Single and double edits to a minibinder against a ChsH2 OB-fold protein

The target was a ChsH2 C-terminal OB-fold domain-containing protein from Sphingomonadales, possibly represented here by just one domain.

Target sequence: MGASAIAQGLFRETPEPTLIGGRNRDTGRIVFPCPDDAARWEPIDLPRRGTLWSWTVQRFRPKSPPYIGPEAFTPFAIGYVELPGATIVETQIVGADFDSLTIGMAMDLVTTDFAIATNGDAIRLYAFTPATEA

Starting minibinder, 64 residues: MEDPLAYFRSALRNAPRLKRKGESIREYLHRQFQEYLEKHGDEDYEDARDAFRAVIDEFERQRR

The predicted pose of the binder on its target:
Amino acid sequence: MGASAIAQGLFRETPEPTLIGGRNRDTGRIVFPCPDDAARWEPIDLPRRGTLWSWTVQRFRPKSPPYIGPEAFTPFAIGYVELPGATIVETQIVGADFDSLTIGMAMDLVTTDFAIATNGDAIRLYAFTPATEA
Amino acid sequence: MEDPLAYFRSALRNAPRLKRKGESIREYLHRQFQEYLEKHGDEDYEDARDAFRAVIDEFERQRR
């Protein structure tokens, strides 16, 4: 499974999607991703549900580059999701009409296909989607 | 609109005065971010996102 080329210790998919943040051992400050300094930063699991702080939609595509698939570009949402008691993370938002996004809406962590590696395997990354209790 | 960081810092500084009635400072900053990106297109996207994130962090630190 070649799904982790971008992960670099950012998240795990099993037993359920979870972001790995860092807590400063001296101050208790929480950040994402976890800094690579185990003496100062404790890896911690971040909450899997948060609220949408802000977002934008990437609507502009590279000008007609011949090397990107002709129907490849689709507008996508980038959001800032506040994880309670932790930190705010920048993330792709998936599974939502752009018009449905509102500040403060509940967001759940998921994983998604981000790209295709040269060997054809999916490159997986974290994302957030509007929370559903149904 | 040469420097997105200066833009968003100014937005944060002026938000209490310039936000709409019933709009929170967070909602005002969100609106400024969307308006900035709609105006400036993809050439500024990465810099604008970095700048906006810095201002989010600034706001949250001040709010606490």

The site lay mostly on the target's strands, where the aromatic W53 and Y80 neighboured the polar S54 and T56 and the acidic E82 and E90. The binder met this surface with its second and third helices and the intervening loop. All structures and effects on binding were computed rather than measured, each outcome reflecting how a structure prediction model judged the interface. Each mutant was made from and compared with the baseline, the best design up to that point.

1. H30V/R49L came out far behind the starting design in the prediction. In helix 2, binder H30 had hydrogen-bonded to target S54 and rested against W55 and I103. In helix 3, binder R49 had touched target I78 and formed a salt bridge with E90. Aliphatic replacements could supply neither polar interaction, and the mutant could not be placed reliably, although either edit might have been responsible.

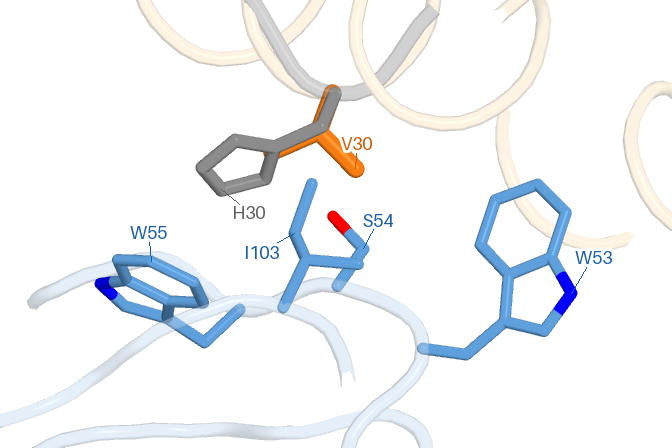
H30V overlaid on the earlier pose, with the old side chain gray, the new one orange and target W53, S54, W55 and I103 blue. Only one of the repeated predictions is pictured each time, with dashes for its possible hydrogen bonds; the description keeps to bonds found in a majority of the models.

2. R53L was predicted to bind better and became the baseline. The helix 3 arginine had lain against target Y80 and hydrogen-bonded to the backbone of I88. Leucine packed against both residues, suggesting that this patch suited a compact hydrophobic group. Helix 2 also gained contacts: binder R26 and Q34 bonded to the target backbone at L52 and W55, respectively, and binder L29 reached target W53.

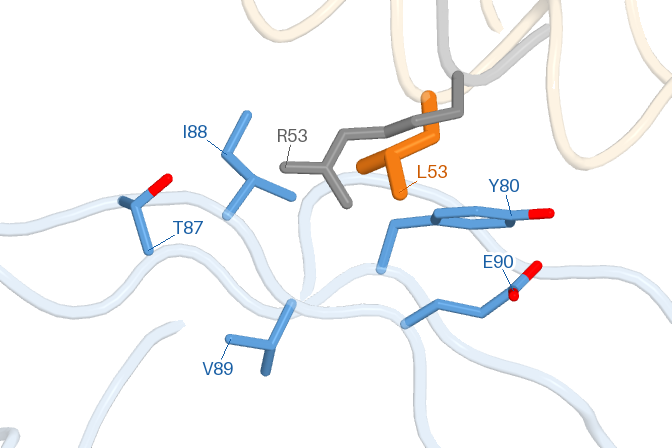
R53L beside target Y80, I88 and E90.

3. D44E underperformed the baseline in silico. Neither acid at this loop position made a lasting contact with the target. Packing between binder R61 and target R29 disappeared elsewhere, but the local contacts did not explain the result.

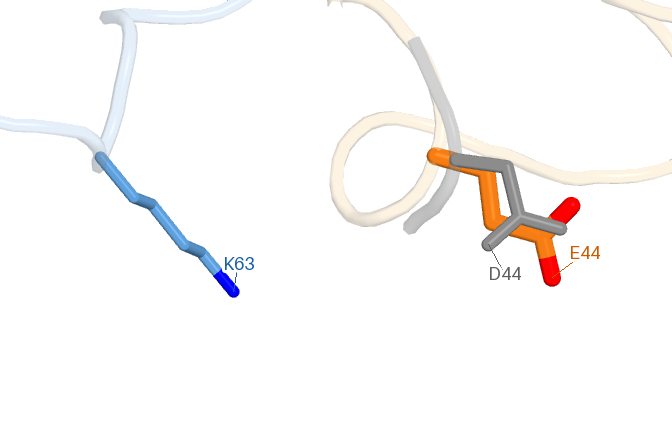
D44E shown with target K63.

4. With E43V/F52M, the modelled interaction became much weaker. Binder E43, in the loop, had only grazed target K63, whereas F52 in helix 3 had sat against target W53, S54 and Y80. The mutant had no dependable binding mode. Loss of the aromatic ring seemed the likelier cause, but the paired edits left this unresolved.

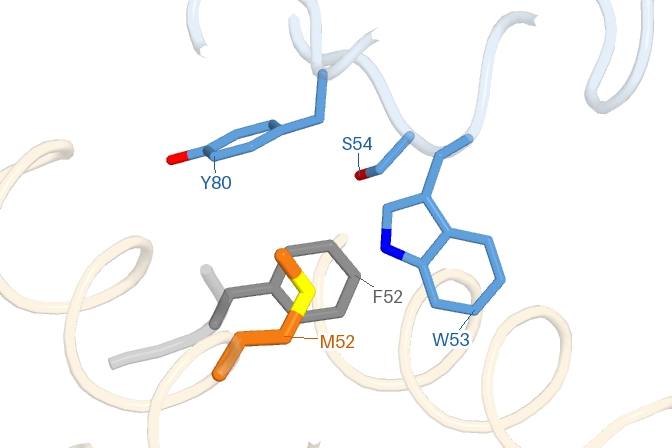
F52M among target W53, S54 and Y80.

5. I56Y was predicted to bind far worse. The helix 3 isoleucine had fitted among target W53, Y80 and I88, and with tyrosine the binder's placement became uncertain. A long, rigid ring was probably too large for the space between these side chains.

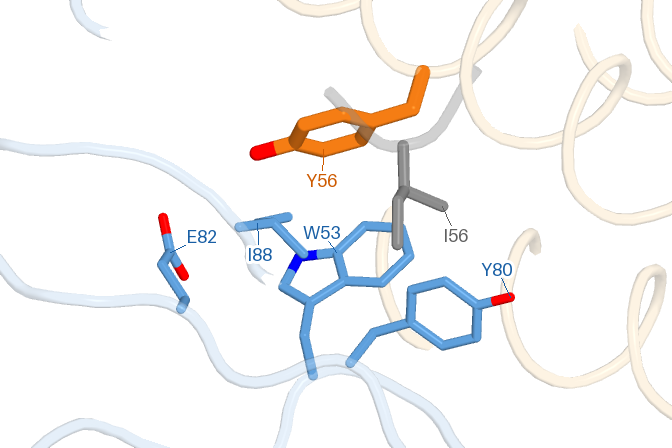
I56Y with target W53, Y80, E82 and I88.

6. I56T also fell far behind in the prediction, again without a trustworthy pose. Threonine kept the branching of isoleucine but offered target W53, Y80 and I88 less hydrocarbon and a hydroxyl that would be costly to bury. Together, the two edits suggested that both size and hydrophobicity mattered here.

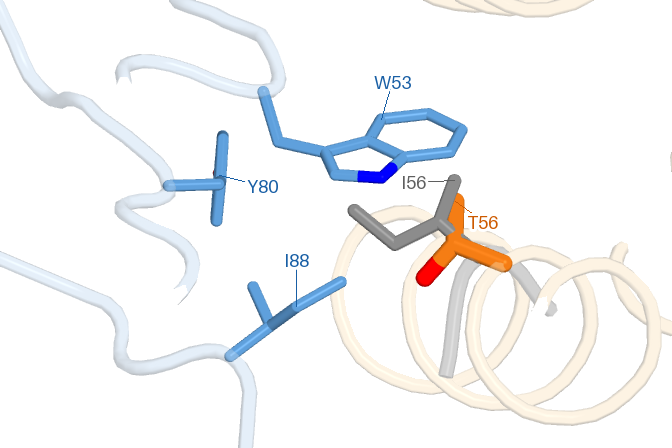
I56T with target W53, Y80 and I88.

7. E60R weakened the modelled interaction. The helix 3 glutamate had hydrogen-bonded to target W53 and packed against W53 and I88, despite lying near the like charge of E82. Arginine formed a salt bridge with target E82 but left W53, while binder F52 lost target Y80 and binder L53 lost target I88. These losses apparently outweighed both the bridge and new hydrogen bonds from binder Y45 to target Y80 and E90.

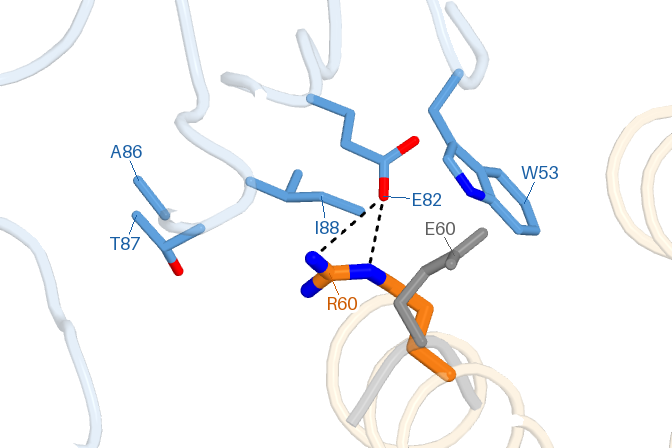
E60R near target W53, E82 and I88.

8. L29Y underperformed by a wide margin in silico. Like leucine, the tyrosine in helix 2 touched target W53, but neighbouring contacts changed. Binder R26 exchanged its bond to the target L52 backbone for a salt bridge with E82, and binder F33 and L37 parted from target Y80 and T56, respectively. The larger ring may have shifted the helix.

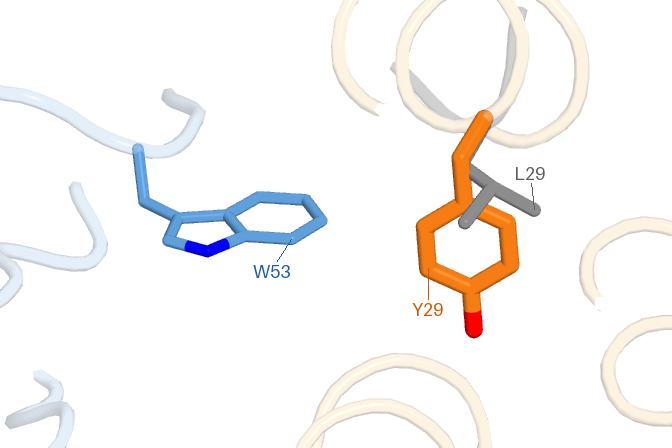
L29Y next to target W53.

9. For Q34K, predicted binding was much worse. The helix 2 glutamine had hydrogen-bonded to the backbone of target W55, and no convincing complex emerged with lysine. An amide can both donate and accept hydrogen bonds, so it plausibly matched the strand backbone better than a charged group that only donates.

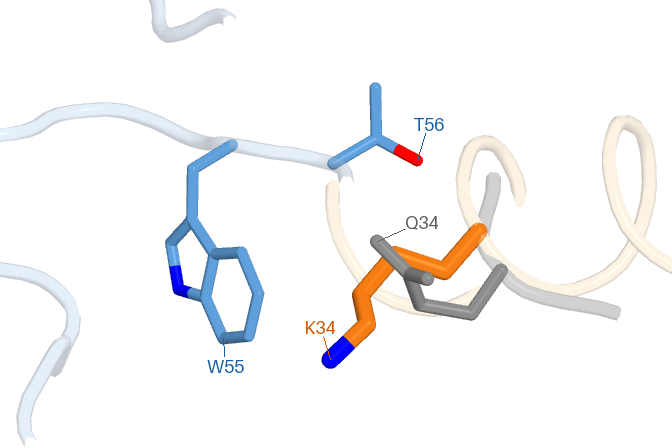
Q34K alongside target W55 and T56.

10. R26K/L37S outperformed the baseline in silico, and both helix 2 edits were carried forward. Binder K26 still lay against target W53 and I103, though without arginine's bond to the target L52 backbone. Binder S37 replaced leucine's packing on target T56 with a hydrogen bond, and binder F33 gained contact with target W55. A polar partner may have suited the threonine, but neither edit could be credited alone.

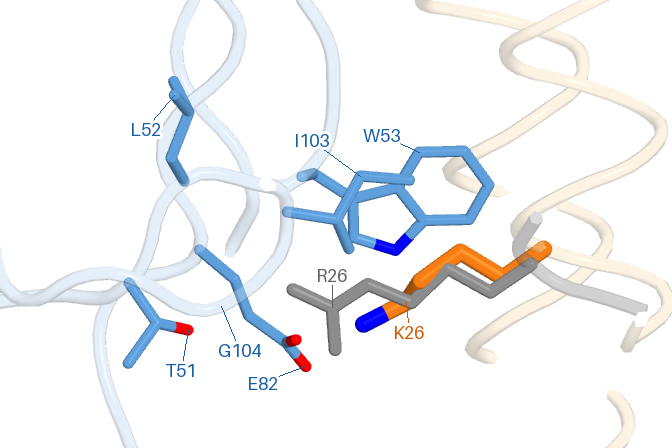
R26K with target L52, W53, E82 and I103.

11. F52L made the modelled interaction far weaker. Binder F52 had spanned target W53, S54 and Y80, and changing it alone was enough to leave the pose in doubt. Because leucine is also hydrophobic, the position probably depended on a broad, flat ring between the target's aromatic residues.

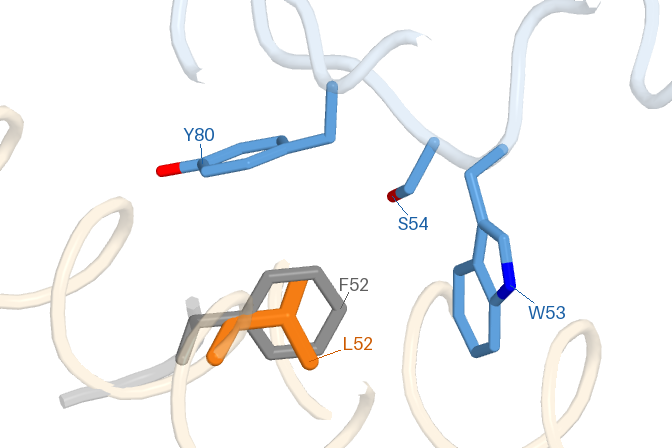
F52L overlaid on the earlier pose, with target W53, S54 and Y80.

12. L29E was predicted to bind much worse. Leucine had rested on target W53, while the glutamate mutant found no reliable placement. Burying a carboxylate against the indole would be unfavourable, and together with L29Y this pointed to a need for a medium-sized nonpolar residue.

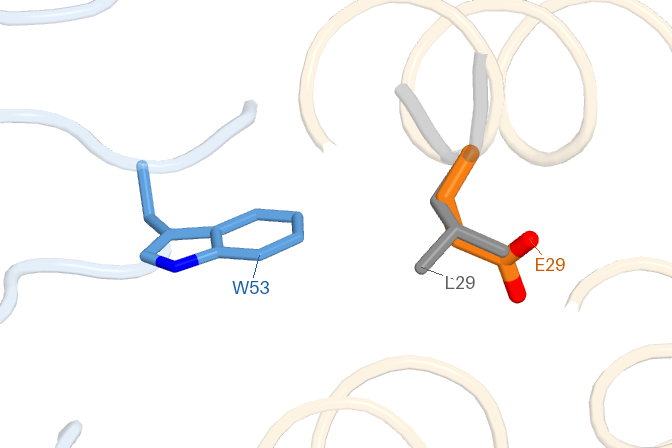
L29E overlaid on the earlier pose, with target W53.

13. D50N came out level in the prediction and was not kept. The helix 3 aspartate had sat close to the like charge of target E90, whereas asparagine had no persistent partner. A hydrogen bond from the binder R49 backbone to target Y80 was also lost. Any relief of repulsion was presumably small or offset.

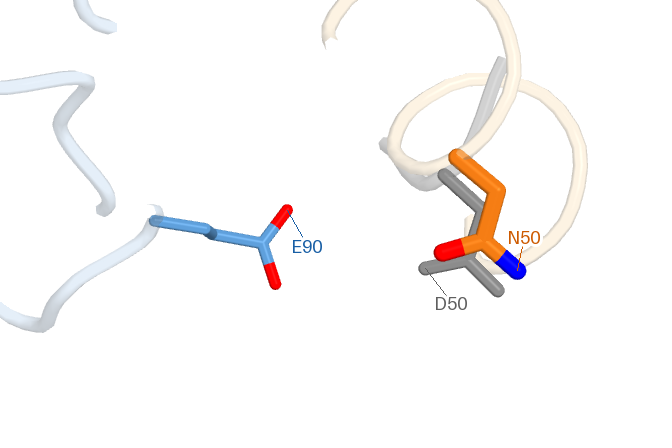
D50N shown with target E90.

14. Y45Q came out ahead in the prediction and joined the baseline. The loop tyrosine had touched target T56 and Q58, while glutamine touched only Q58, and the bond between the binder R49 backbone and target Y80 disappeared. A smaller, flexible side chain may have suited this polar region, although no gained contact accounted for the improvement.

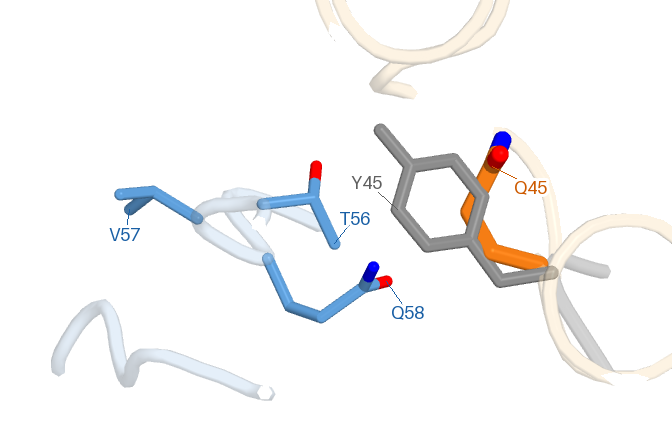
Y45Q beside target T56, V57 and Q58.

15. Q34F greatly underperformed in silico. Phenylalanine leaned on target T56 but could not reproduce the hydrogen bond to the W55 backbone, and a new bond from binder Q45 to target Q58 did not compensate. As with Q34K, the likely cost was removal of an amide matched to the strand.

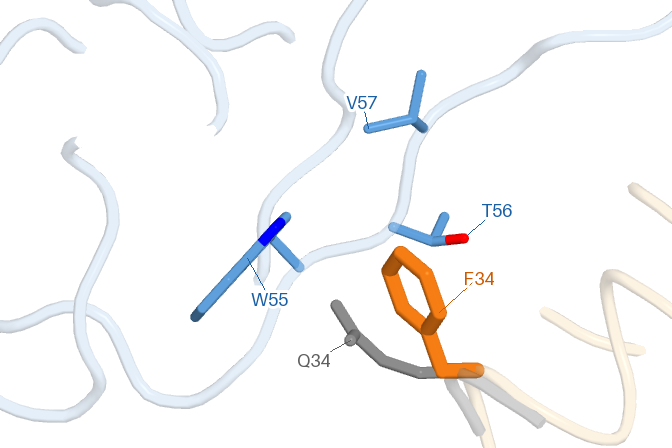
Q34F with target W55, T56 and V57.

16. S37K left predicted binding about the same, so serine stayed. Both side chains hydrogen-bonded to target T56, which suggested that length and charge mattered little at this helix 2 position while that bond remained.

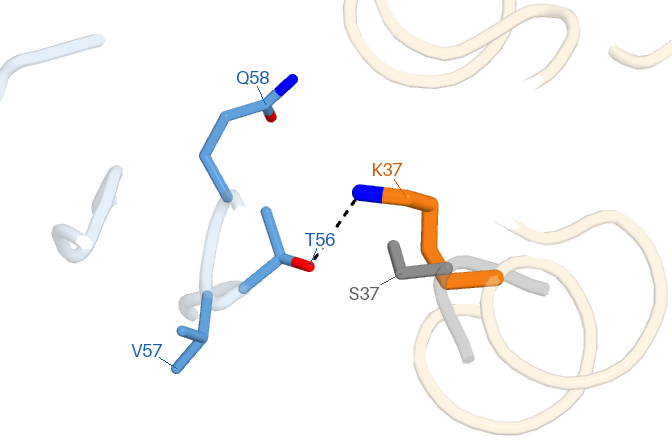
S37K near target T56, V57 and Q58.

17. Y7F/S37K roughly matched the baseline in silico and was not adopted. Binder position 7, in helix 1, had no stable target contact with either ring. Binder K37 bonded to target T56 and also to the V57 backbone, while binder F33 lost target W55. Given the result for S37K alone, the Y7 hydroxyl appeared dispensable.

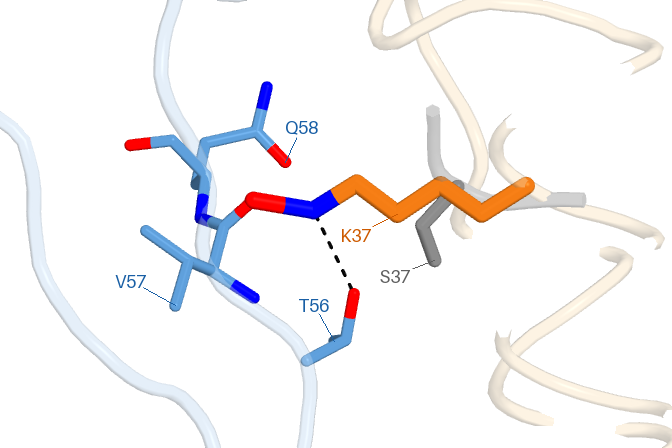
S37K in the double mutant, with target T56, V57 and Q58.

18. With F59Y, the modelled interaction was essentially unchanged, and the baseline stood. Either ring at this helix 3 position lay against target W53, and the added hydroxyl seemed to be tolerated without finding a partner.

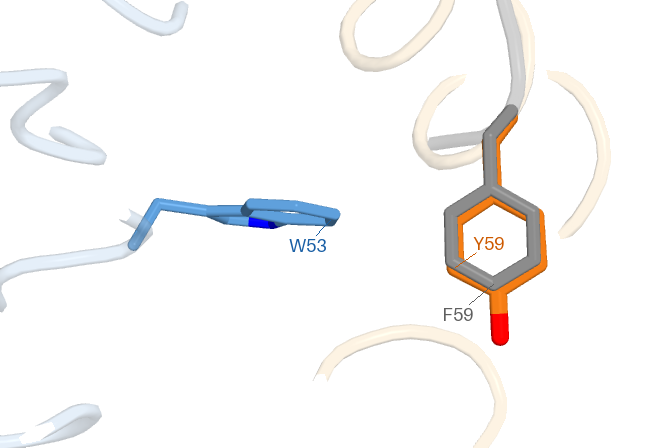
F59Y next to target W53.

19. F33I was predicted to bind about as well as the baseline and was not retained. The helix 2 phenylalanine had packed against target W55, T56 and Y80, whereas isoleucine only brushed S54, W55 and T56. Meanwhile, binder S37 bonded to the target V57 backbone, and binder R49 moved its packing from target E90 to T56 and regained its backbone bond to target Y80. These adjustments may have made up for the missing ring.

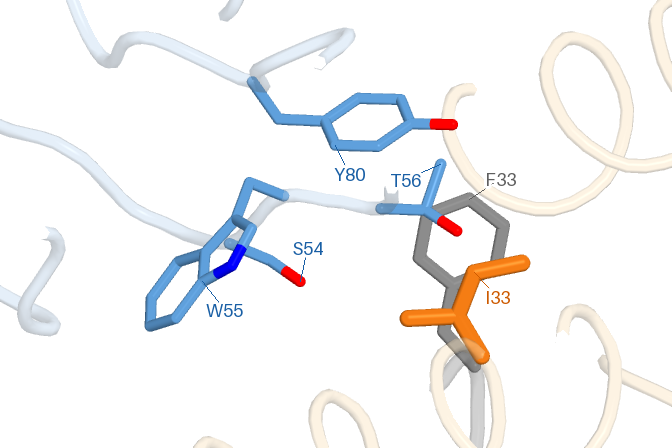
F33I among target S54, W55, T56 and Y80.

The best design overall was mutant 14, which carried R26K/L37S/Y45Q/R53L. It was predicted to bind far better than the starting design, and its interface was modelled with confidence.

Final sequence: MEDPLAYFRSALRNAPRLKRKGESIKEYLHRQFQEYSEKHGDEDQEDARDAFLAVIDEFERQRR

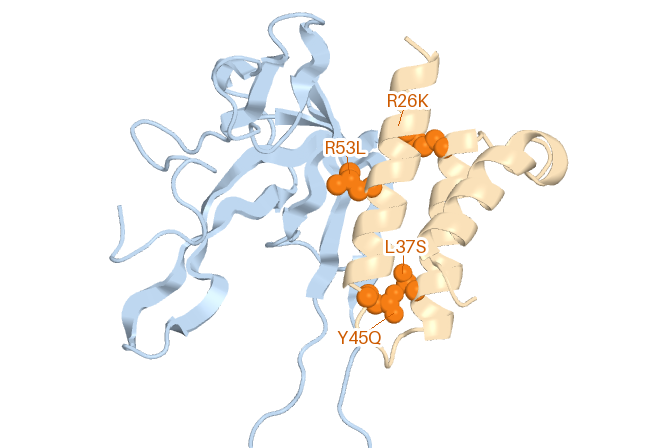
The final complex, with the target pale blue, the binder pale orange and side chains that differ from the start as orange spheres.

The predictions favoured a closely fitted hydrophobic cover for target W53, Y80 and I88. On the binder, this meant an aromatic ring at 52, isoleucine at 56 and leucines at 29 and 53. Around that core they favoured specific hydrogen bonds, notably from binder Q34 to the target W55 backbone and from binder E60 to target W53. Binder H30 and R49 appeared worth preserving, although they were tested only together, and glutamine was preferred to tyrosine at 45. There was more latitude at binder position 37 (serine or lysine), 59 (phenylalanine or tyrosine) and 33 (phenylalanine or isoleucine).

The predictions argued against bulky or polar replacements at binder positions 29 and 56, and against giving up the ring at 52 or the amide at 34. They also offered no reward for removing like charges near target E82 and E90, and preferred contact with target W53 to a new salt bridge from binder position 60.